The target is the FKBP-type peptidyl-prolyl isomerase domain of trigger factor from Psychromonas ingrahamii. Its binding site combines phenylalanine-rich strands with neighbouring loops and helices, and the binder is a nanobody (VHH).

Target sequence: DDQVTLDFEGSIDGEVFEGGKAEGFDIVLGSGKMIPGFEAGIVGHAAGSEFTIDVNFPEDYHAEQLKGKAVQFAIKLTKVEEQILP

Starting nanobody: QVQLVESGGALVQPGGSLRLSCAASGFRDSFSDWRWYRQAPGKEREWVAGIEALGGRTSYEDSVKGRFTISRDDARNTVYLQMNSLKPEDTAVYYCAKINLLRRDDEPDYWGQGTQVTVSS

Here is the predicted structure of the unmutated complex.
Amino acid sequence: DDQVTLDFEGSIDGEVFEGGKAEGFDIVLGSGKMIPGFEAGIVGHAAGSEFTIDVNFPEDYHAEQLKGKAVQFAIKLTKVEEQILP
Amino acid sequence: QVQLVESGGALVQPGGSLRLSCAASGFRDSFSDWRWYRQAPGKEREWVAGIEALGGRTSYEDSVKGRFTISRDDARNTVYLQMNSLKPEDTAVYYCAKINLLRRDDEPDYWGQGTQVTVSS
């Protein structure tokens, strides 16, 4: 699966929260290391696109403030790269 | 490519102060917790302090409470550890680490290479 580079800004109930922002964040789609729904919400979008995804954090998530929270991420997908396999 | 680089480690006398810095490059990221760890010769790496992305809550290992202060500057993509009233027992290599809040687990995504702090008369 592809490695993507993206910017994101998270909000809860329409309110942007401090510390919920990143620029130039890299992930490997299909890795399974991200919270449920985040990777799937990016699949099918092209580099240069901007979109919003809704993600529910697990009830047992390790960060207390996010346990069971529904978070909206505004995403700008800046780069898509094919992953080089061994 | 993401890198964490610690700096500020030095040789100091007991009772002295140091400020460690850890700068991240390759991205700007406020949606991560930061932690400092240390490893003394012959010992396991141990957690020292943490600062949360959400709300900025800080936490400290008991032996450093009141002496060490962790802080973050998201505009500079940097975390700091102010160390006051240093003791010989604080001698160790200090490492910073980031934990991105999009991960399912709480394992650090990135580690620094470490900076040596030596407290000796």
């Amino acid at each position: 699966d592809d490695q993507v580079t993206l910017d994101f800004e998270g909000s809860i109930d329409g309110e942007v929260f401090e510390g919920g922002k990143a620029e130039g964040f890299d992930i490997v789609l299909g890795s399974g290391k991200m919270i449920p729904g985040f990777e799937a919400g990016i699949v099918g979008h092209a580099a240069g696109s901007e979109f919003t995804i809704d993600v529910n954090f697990p009830e047992d998530y390790h960060a207390e403030q996010l346990k069971g929270k529904a978070v909206q991420f505004a995403i700008k997908l800046t780069k898509v790269e094919e992953q080089i396999l061994p | 490519q993401v890198q964490l680089v610690e700096s500020g480690g030095a040789l100091v006398q007991p009772g002295g102060s140091l400020r460690l810095s850890c700068a991240a490059s390759g991205f700007r990221d406020s949606f991560s917790d930061w932690r400092w760890y240390r490893q003394a010769p012959g010992k396991e790496r141990e957690w020292v302090a943490g600062i949360e992305a959400l709300g900025g809550r800080t936490s400290y290992e008991d032996s450093v409470k009141g002496r060490f202060t962790i802080s973050r500057d998201d505009a500079r993509n940097t975390v700091y550890l102010q160390m006051n009233s240093l003791k010989p027992e604080d001698t160790a290599v200090y490492y910073c680490a980031k934990i991105n809040l999009l991960r399912r687990d709480d394992e650090p995504d990135y580690w620094g290479q470490g900076t040596q702090v030596t407290v000796s008369s």

All structures and binding outcomes here are computed, not measured. Residues are numbered sequentially along each chain, not by an antibody scheme.

## Candidate 1: Leu101

With tyrosine in place of Leu101 in CDR3, predicted binding stays about the same. Both residues touch target Leu66 and hydrogen-bond through their backbone to target Tyr61. The ring also reaches target Ala63, without evident benefit, so leucine stays.

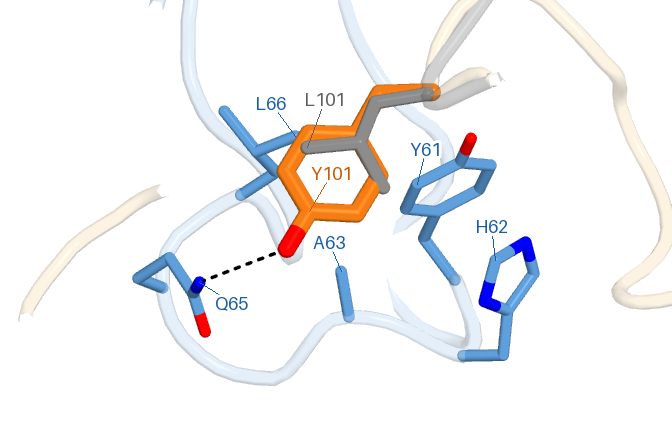
Tyrosine (orange) in place of Leu101 (gray), with target Tyr61, Ala63 and Leu66 in blue. These views use one predicted model apiece and draw its polar contacts as dashes; the discussion ignores those that don't recur across predictions.

## Candidate 2: Arg104

For isoleucine in place of Arg104 in CDR3, the prediction is no real difference. Isoleucine keeps the backbone bond to target Lys33 and the contacts with Lys33 and Met34, and adds Ile35. The arginine's charge therefore seems dispensable, but the starting design remains the running best.

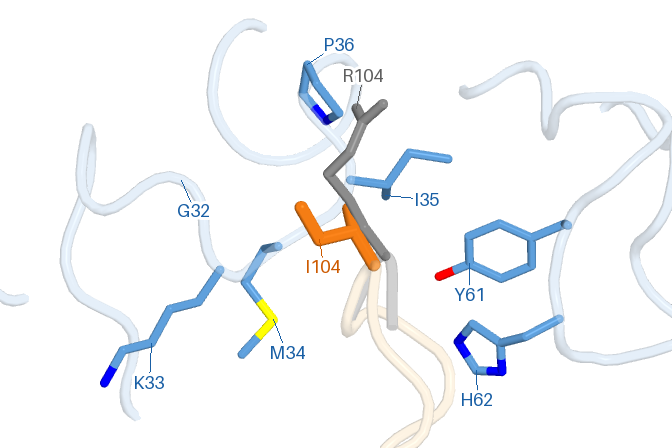
Isoleucine in place of Arg104, beside target Lys33, Met34 and Ile35.

## Candidate 3: Arg103

Proline in place of Arg103 in CDR3 registers as a predicted loss. Although arginine sits near the like charge of target Lys33, its backbone bonds to target Tyr61 and His62. The proline variant cannot be placed reliably, perhaps because proline restricts the loop's shape and lacks an amide hydrogen.

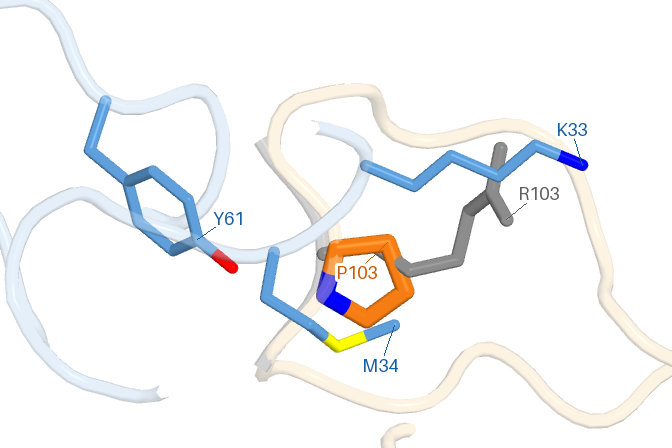
Proline in place of Arg103, with target Lys33, Met34 and Tyr61.

## Candidate 4: Ser30

For the variant with glutamine in place of Ser30 in CDR1, predicted affinity improves greatly. Glutamine gives up serine's side-chain bond to the backbone of target Lys21 and lies against that residue, keeping the bond between their backbones and the contact with target Gly19. Binder Leu54 also gains target Gly19, and binder Leu102 gains target Ile35. The added packing plausibly outweighs the lost bond, and this becomes the running best.

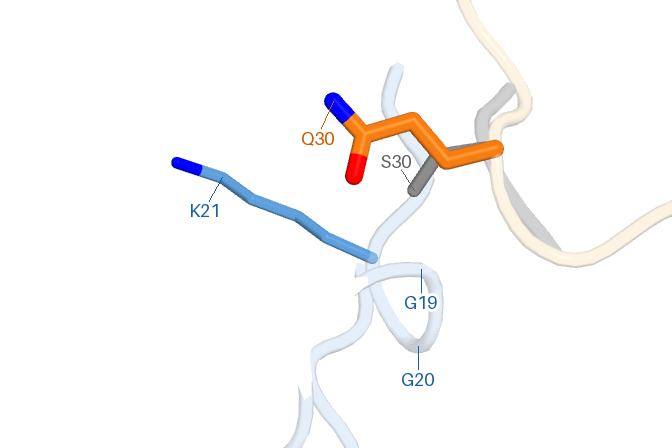
Glutamine in place of Ser30, beside target Gly19, Gly20 and Lys21.

## Candidate 5: Asp29

Following a change to leucine in place of Asp29 in CDR1, the binder is expected to bind far more weakly. Aspartate rests against target Ala22, whereas leucine finds no stable partner. Binder Arg28 and Gln30 lose their backbone bonds to target Glu23 and Lys21, suggesting that aspartate helps align the loop with this strand.

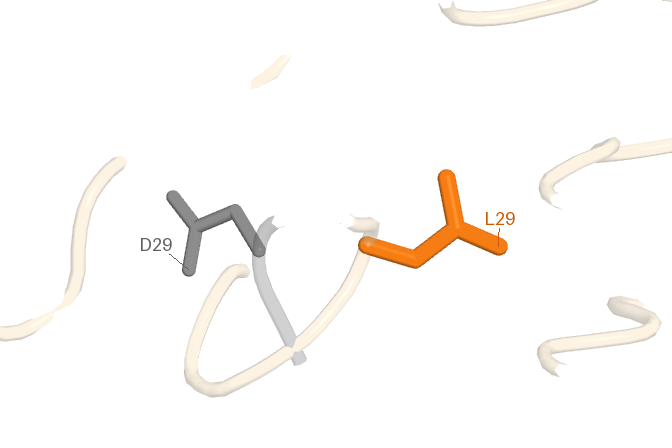
Leucine in place of Asp29, with the old binder overlaid on the new pose and no target residue near enough to draw.

## Candidate 6: Arg28

With phenylalanine in place of Arg28 in CDR1, predicted binding goes down. The backbone bond to target Glu23 survives, and the ring adds contacts with target Lys21 and Glu23. However, binder Phe31 loses target Phe57 and binder Leu102 loses target Ile35, apparently a poor trade of hydrophobic packing for contact with charged residues.

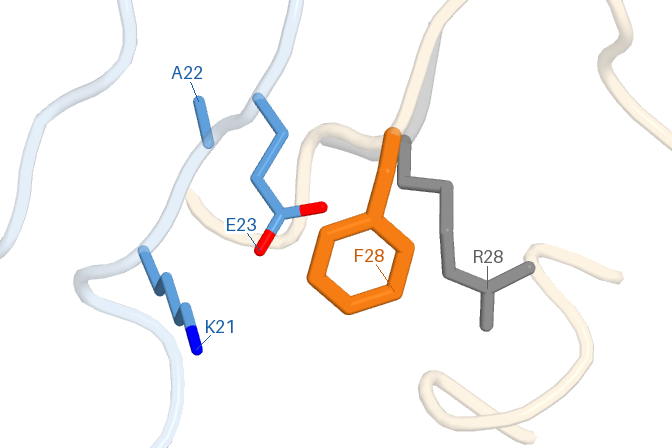
Phenylalanine in place of Arg28, beside target Lys21, Ala22 and Glu23.

## Candidate 7: Asp109

For arginine in place of Asp109 in CDR3, the prediction is far worse. Aspartate only grazes target Phe25, while arginine lies against it and bonds to the backbone of target Asp26. Other contacts form too, although binder Leu102 loses target Ile35. The contacts do not explain so large a decline.

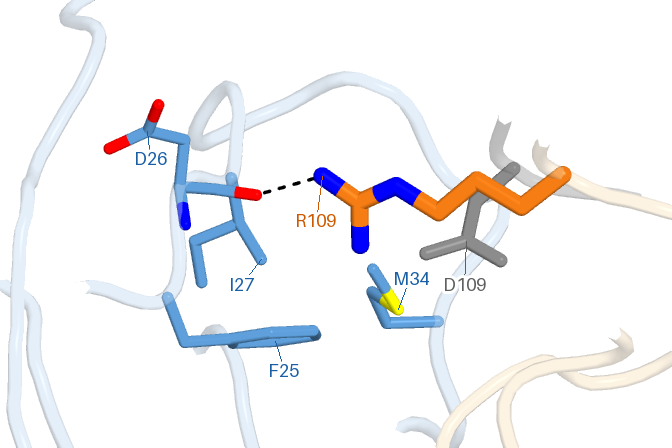
Arginine in place of Asp109, near target Phe25 and Asp26.

## Candidate 8: Phe27

Leucine in place of Phe27 in CDR1 comes out as a computed loss. The ring only brushes target Glu23 and Gly24, whereas leucine settles against Gly24 and Phe25. Binder Leu102 again parts from target Ile35, so the closer local fit may come at a cost to CDR3.

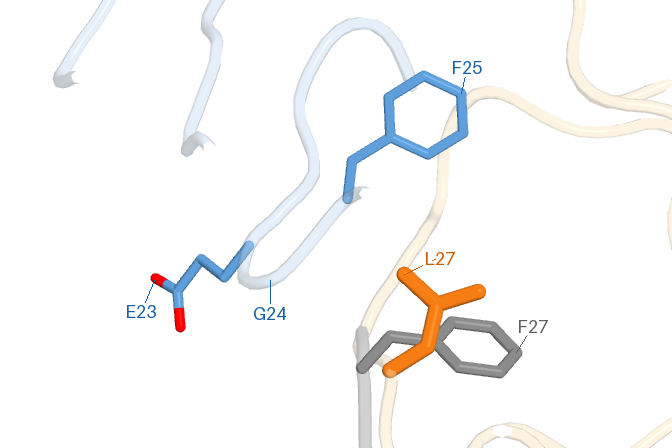
Leucine in place of Phe27, beside target Glu23, Gly24 and Phe25.

## Candidate 9: Leu54

For the variant with asparagine in place of Leu54 in CDR2, modelled affinity declines sharply. Leucine covers target Phe17, Gly19, Gln65 and Leu66. Asparagine keeps only the Phe17 contact and the backbone bond to Gln65. Despite its similar size, the polar amide seems ill suited to this largely hydrophobic patch.

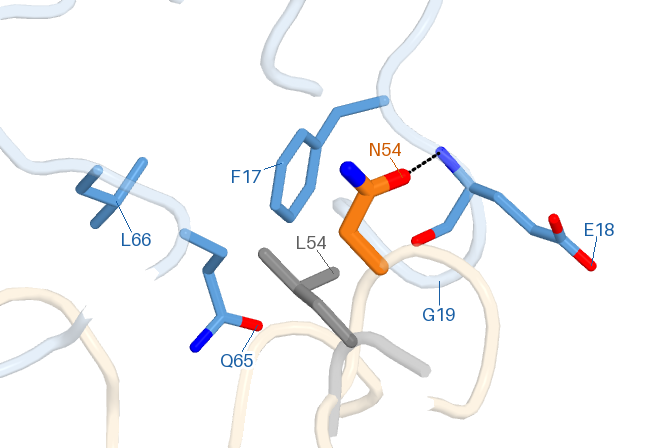
Asparagine in place of Leu54, with target Phe17, Gly19, Gln65 and Leu66.

## Candidate 10: Arg28

Following a change to threonine in place of Arg28, the binder is predicted to bind more weakly. The backbone bond to target Glu23 persists, and the unchanged contacts offer no explanation. Both replacements at this position remove a positive charge, which may matter against an acidic target.

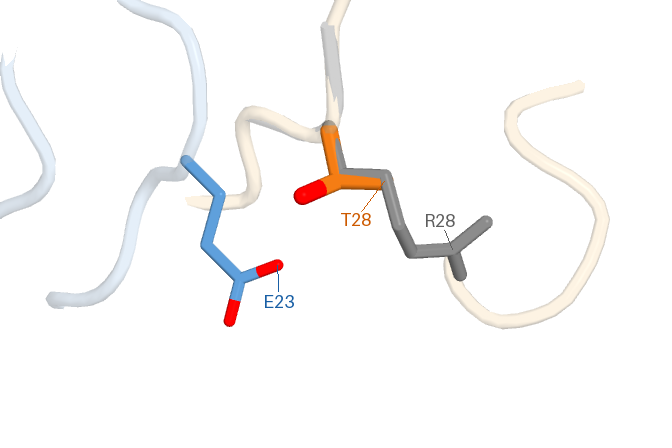
Threonine in place of Arg28, beside target Glu23.

## Candidate 11: Tyr110

With arginine in place of Tyr110 in CDR3, predicted binding goes up. Tyrosine scarcely reaches target Asp26, whereas the long, positive arginine forms a salt bridge with it, the likely source of the gain. The change joins Gln30 in the running best.

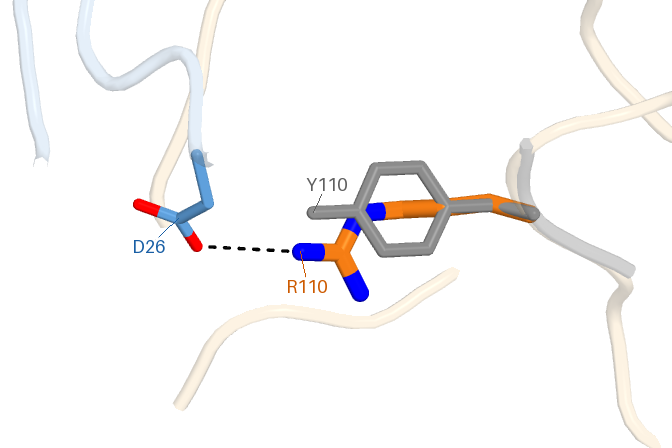
Arginine in place of Tyr110, beside target Asp26.

## Candidate 12: Phe31

For leucine in place of Phe31 in CDR1, the computed result is far worse. Phenylalanine nestles among target Phe8, Phe17, Phe57, Leu66 and Phe73, alongside Gly19 and Gly20. Leucine keeps the backbone bond to Gly19 but loses Phe17, Phe57 and Leu66, and probably underfills this aromatic pocket.

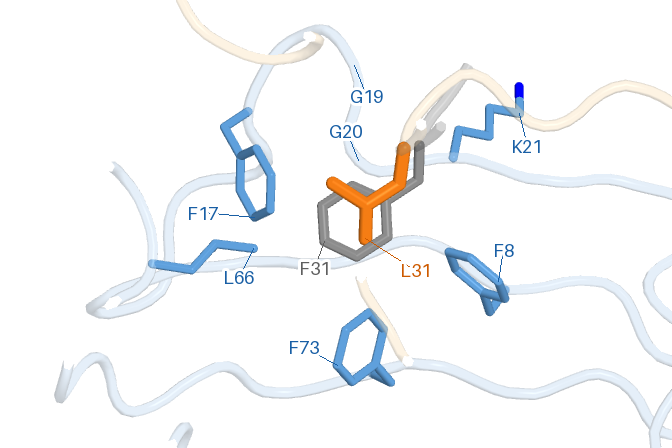
Leucine in place of Phe31, with target Phe8, Phe17, Leu66 and Phe73.

## Candidate 13: Phe31

Isoleucine in place of Phe31 registers as a large predicted loss. No reliable pose emerges, so its contacts cannot be compared with those of the ring. Together with the leucine result, this suggests that the pocket needs size or aromatic shape as well as hydrophobicity.

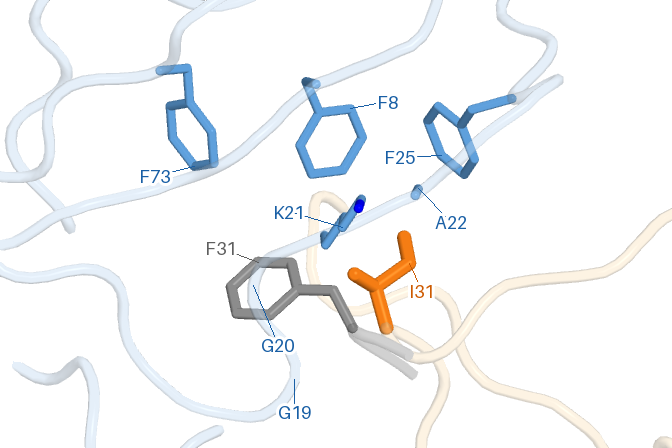
Isoleucine in place of Phe31, with target Phe8, Phe25 and Phe73.

## Candidate 14: Leu54

For the variant with aspartate in place of Leu54, predicted affinity declines. Aspartate still touches target Gln65, but loses the backbone bond to it and the contacts with target Phe17, Gly19 and Leu66. A carboxylate is presumably costly to bury against this nonpolar surface.

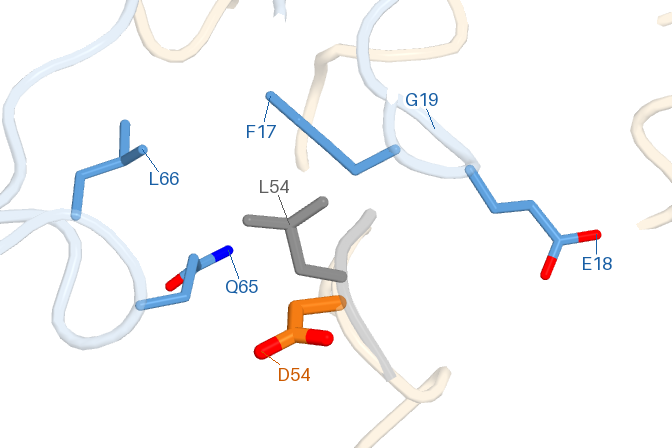
Aspartate in place of Leu54, with target Phe17, Gln65 and Leu66.

## Candidate 15: Asn100

Following a change to isoleucine in place of Asn100 in CDR3, the binder is expected to bind much more weakly. Both residues lean on target Phe25. Elsewhere, binder Arg110 loses its salt bridge, and binder Phe27 and Leu102 lose target Gly24 and Ile35, respectively. Asparagine may support a loop shape that the branched isoleucine disturbs.

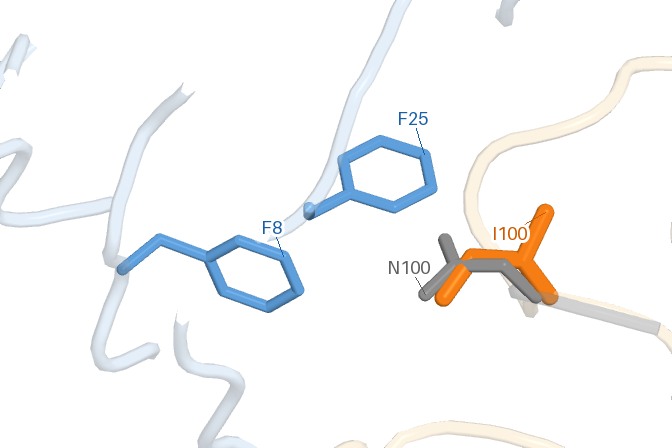
Isoleucine in place of Asn100, near target Phe8 and Phe25.

## Candidate 16: Leu54

With serine in place of Leu54, modelled binding goes down steeply. Of leucine's contacts with target Phe17, Gly19, Gln65 and Leu66, only a faint touch on Gln65 remains. Every polar replacement tried here sheds packing, which points to a need for nonpolar bulk.

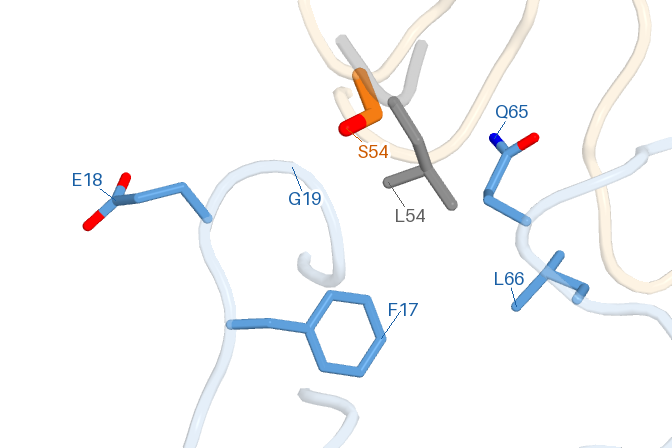
Serine in place of Leu54, with target Phe17, Gln65 and Leu66.

## Candidate 17: Gln30

For threonine in place of Gln30, the prediction is far worse. Like the original serine, threonine bonds to the backbone of target Lys21 without lying against that residue. Binder Phe27 and Leu54 also lose target Gly24 and Gly19, respectively. Glutamine's reach again appears more useful than a short hydroxyl side chain.

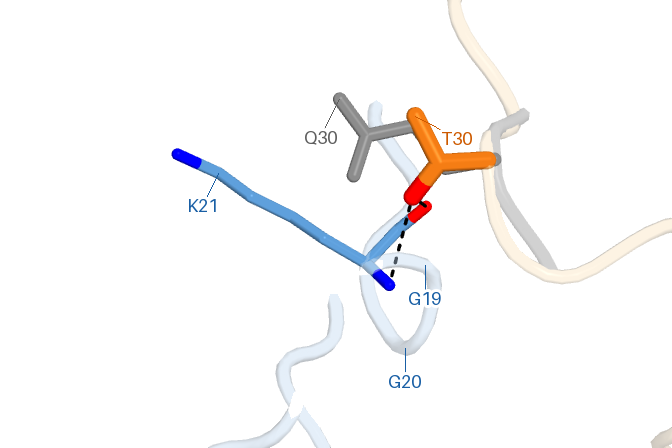
Threonine in place of Gln30, beside target Gly19, Gly20 and Lys21.

## What the predictions favor

The best design carries glutamine in place of Ser30 and arginine in place of Tyr110. It is predicted to bind far better than the start, with a confidently modelled interface.

Final nanobody: QVQLVESGGALVQPGGSLRLSCAASGFRDQFSDWRWYRQAPGKEREWVAGIEALGGRTSYEDSVKGRFTISRDDARNTVYLQMNSLKPEDTAVYYCAKINLLRRDDEPDRWGQGTQVTVSS

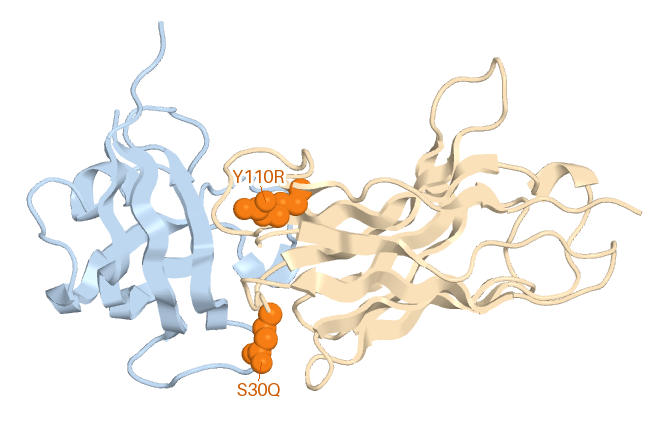
The final complex, with the target pale blue, the binder pale orange and its Gln30 and Arg110 side chains as orange spheres.

The predictions favor a hydrophobic core at the interface: an aromatic ring at binder position 31 for the target's phenylalanine pocket, and leucine at 54 over target Phe17 and Leu66. Binder Leu102, which is never varied, also sits among target phenylalanines, and its contact with target Ile35 is missing from several poorer candidates.

Around this core, they favor glutamine at binder position 30 along target Lys21 and arginine at 110 opposite target Asp26. Backbone hydrogen bonds tie both CDR1 and CDR3 to the target, while binder positions 101 and 104 each tolerate the one alternative tried.

The predictions disfavor smaller aliphatic residues at binder position 31, polar ones at 54, short hydroxyl side chains at 30 and proline at 103. They also favor keeping binder Phe27, Arg28, Asp29, Asn100 and Asp109, whose replacements lower computed binding even when they add local contacts.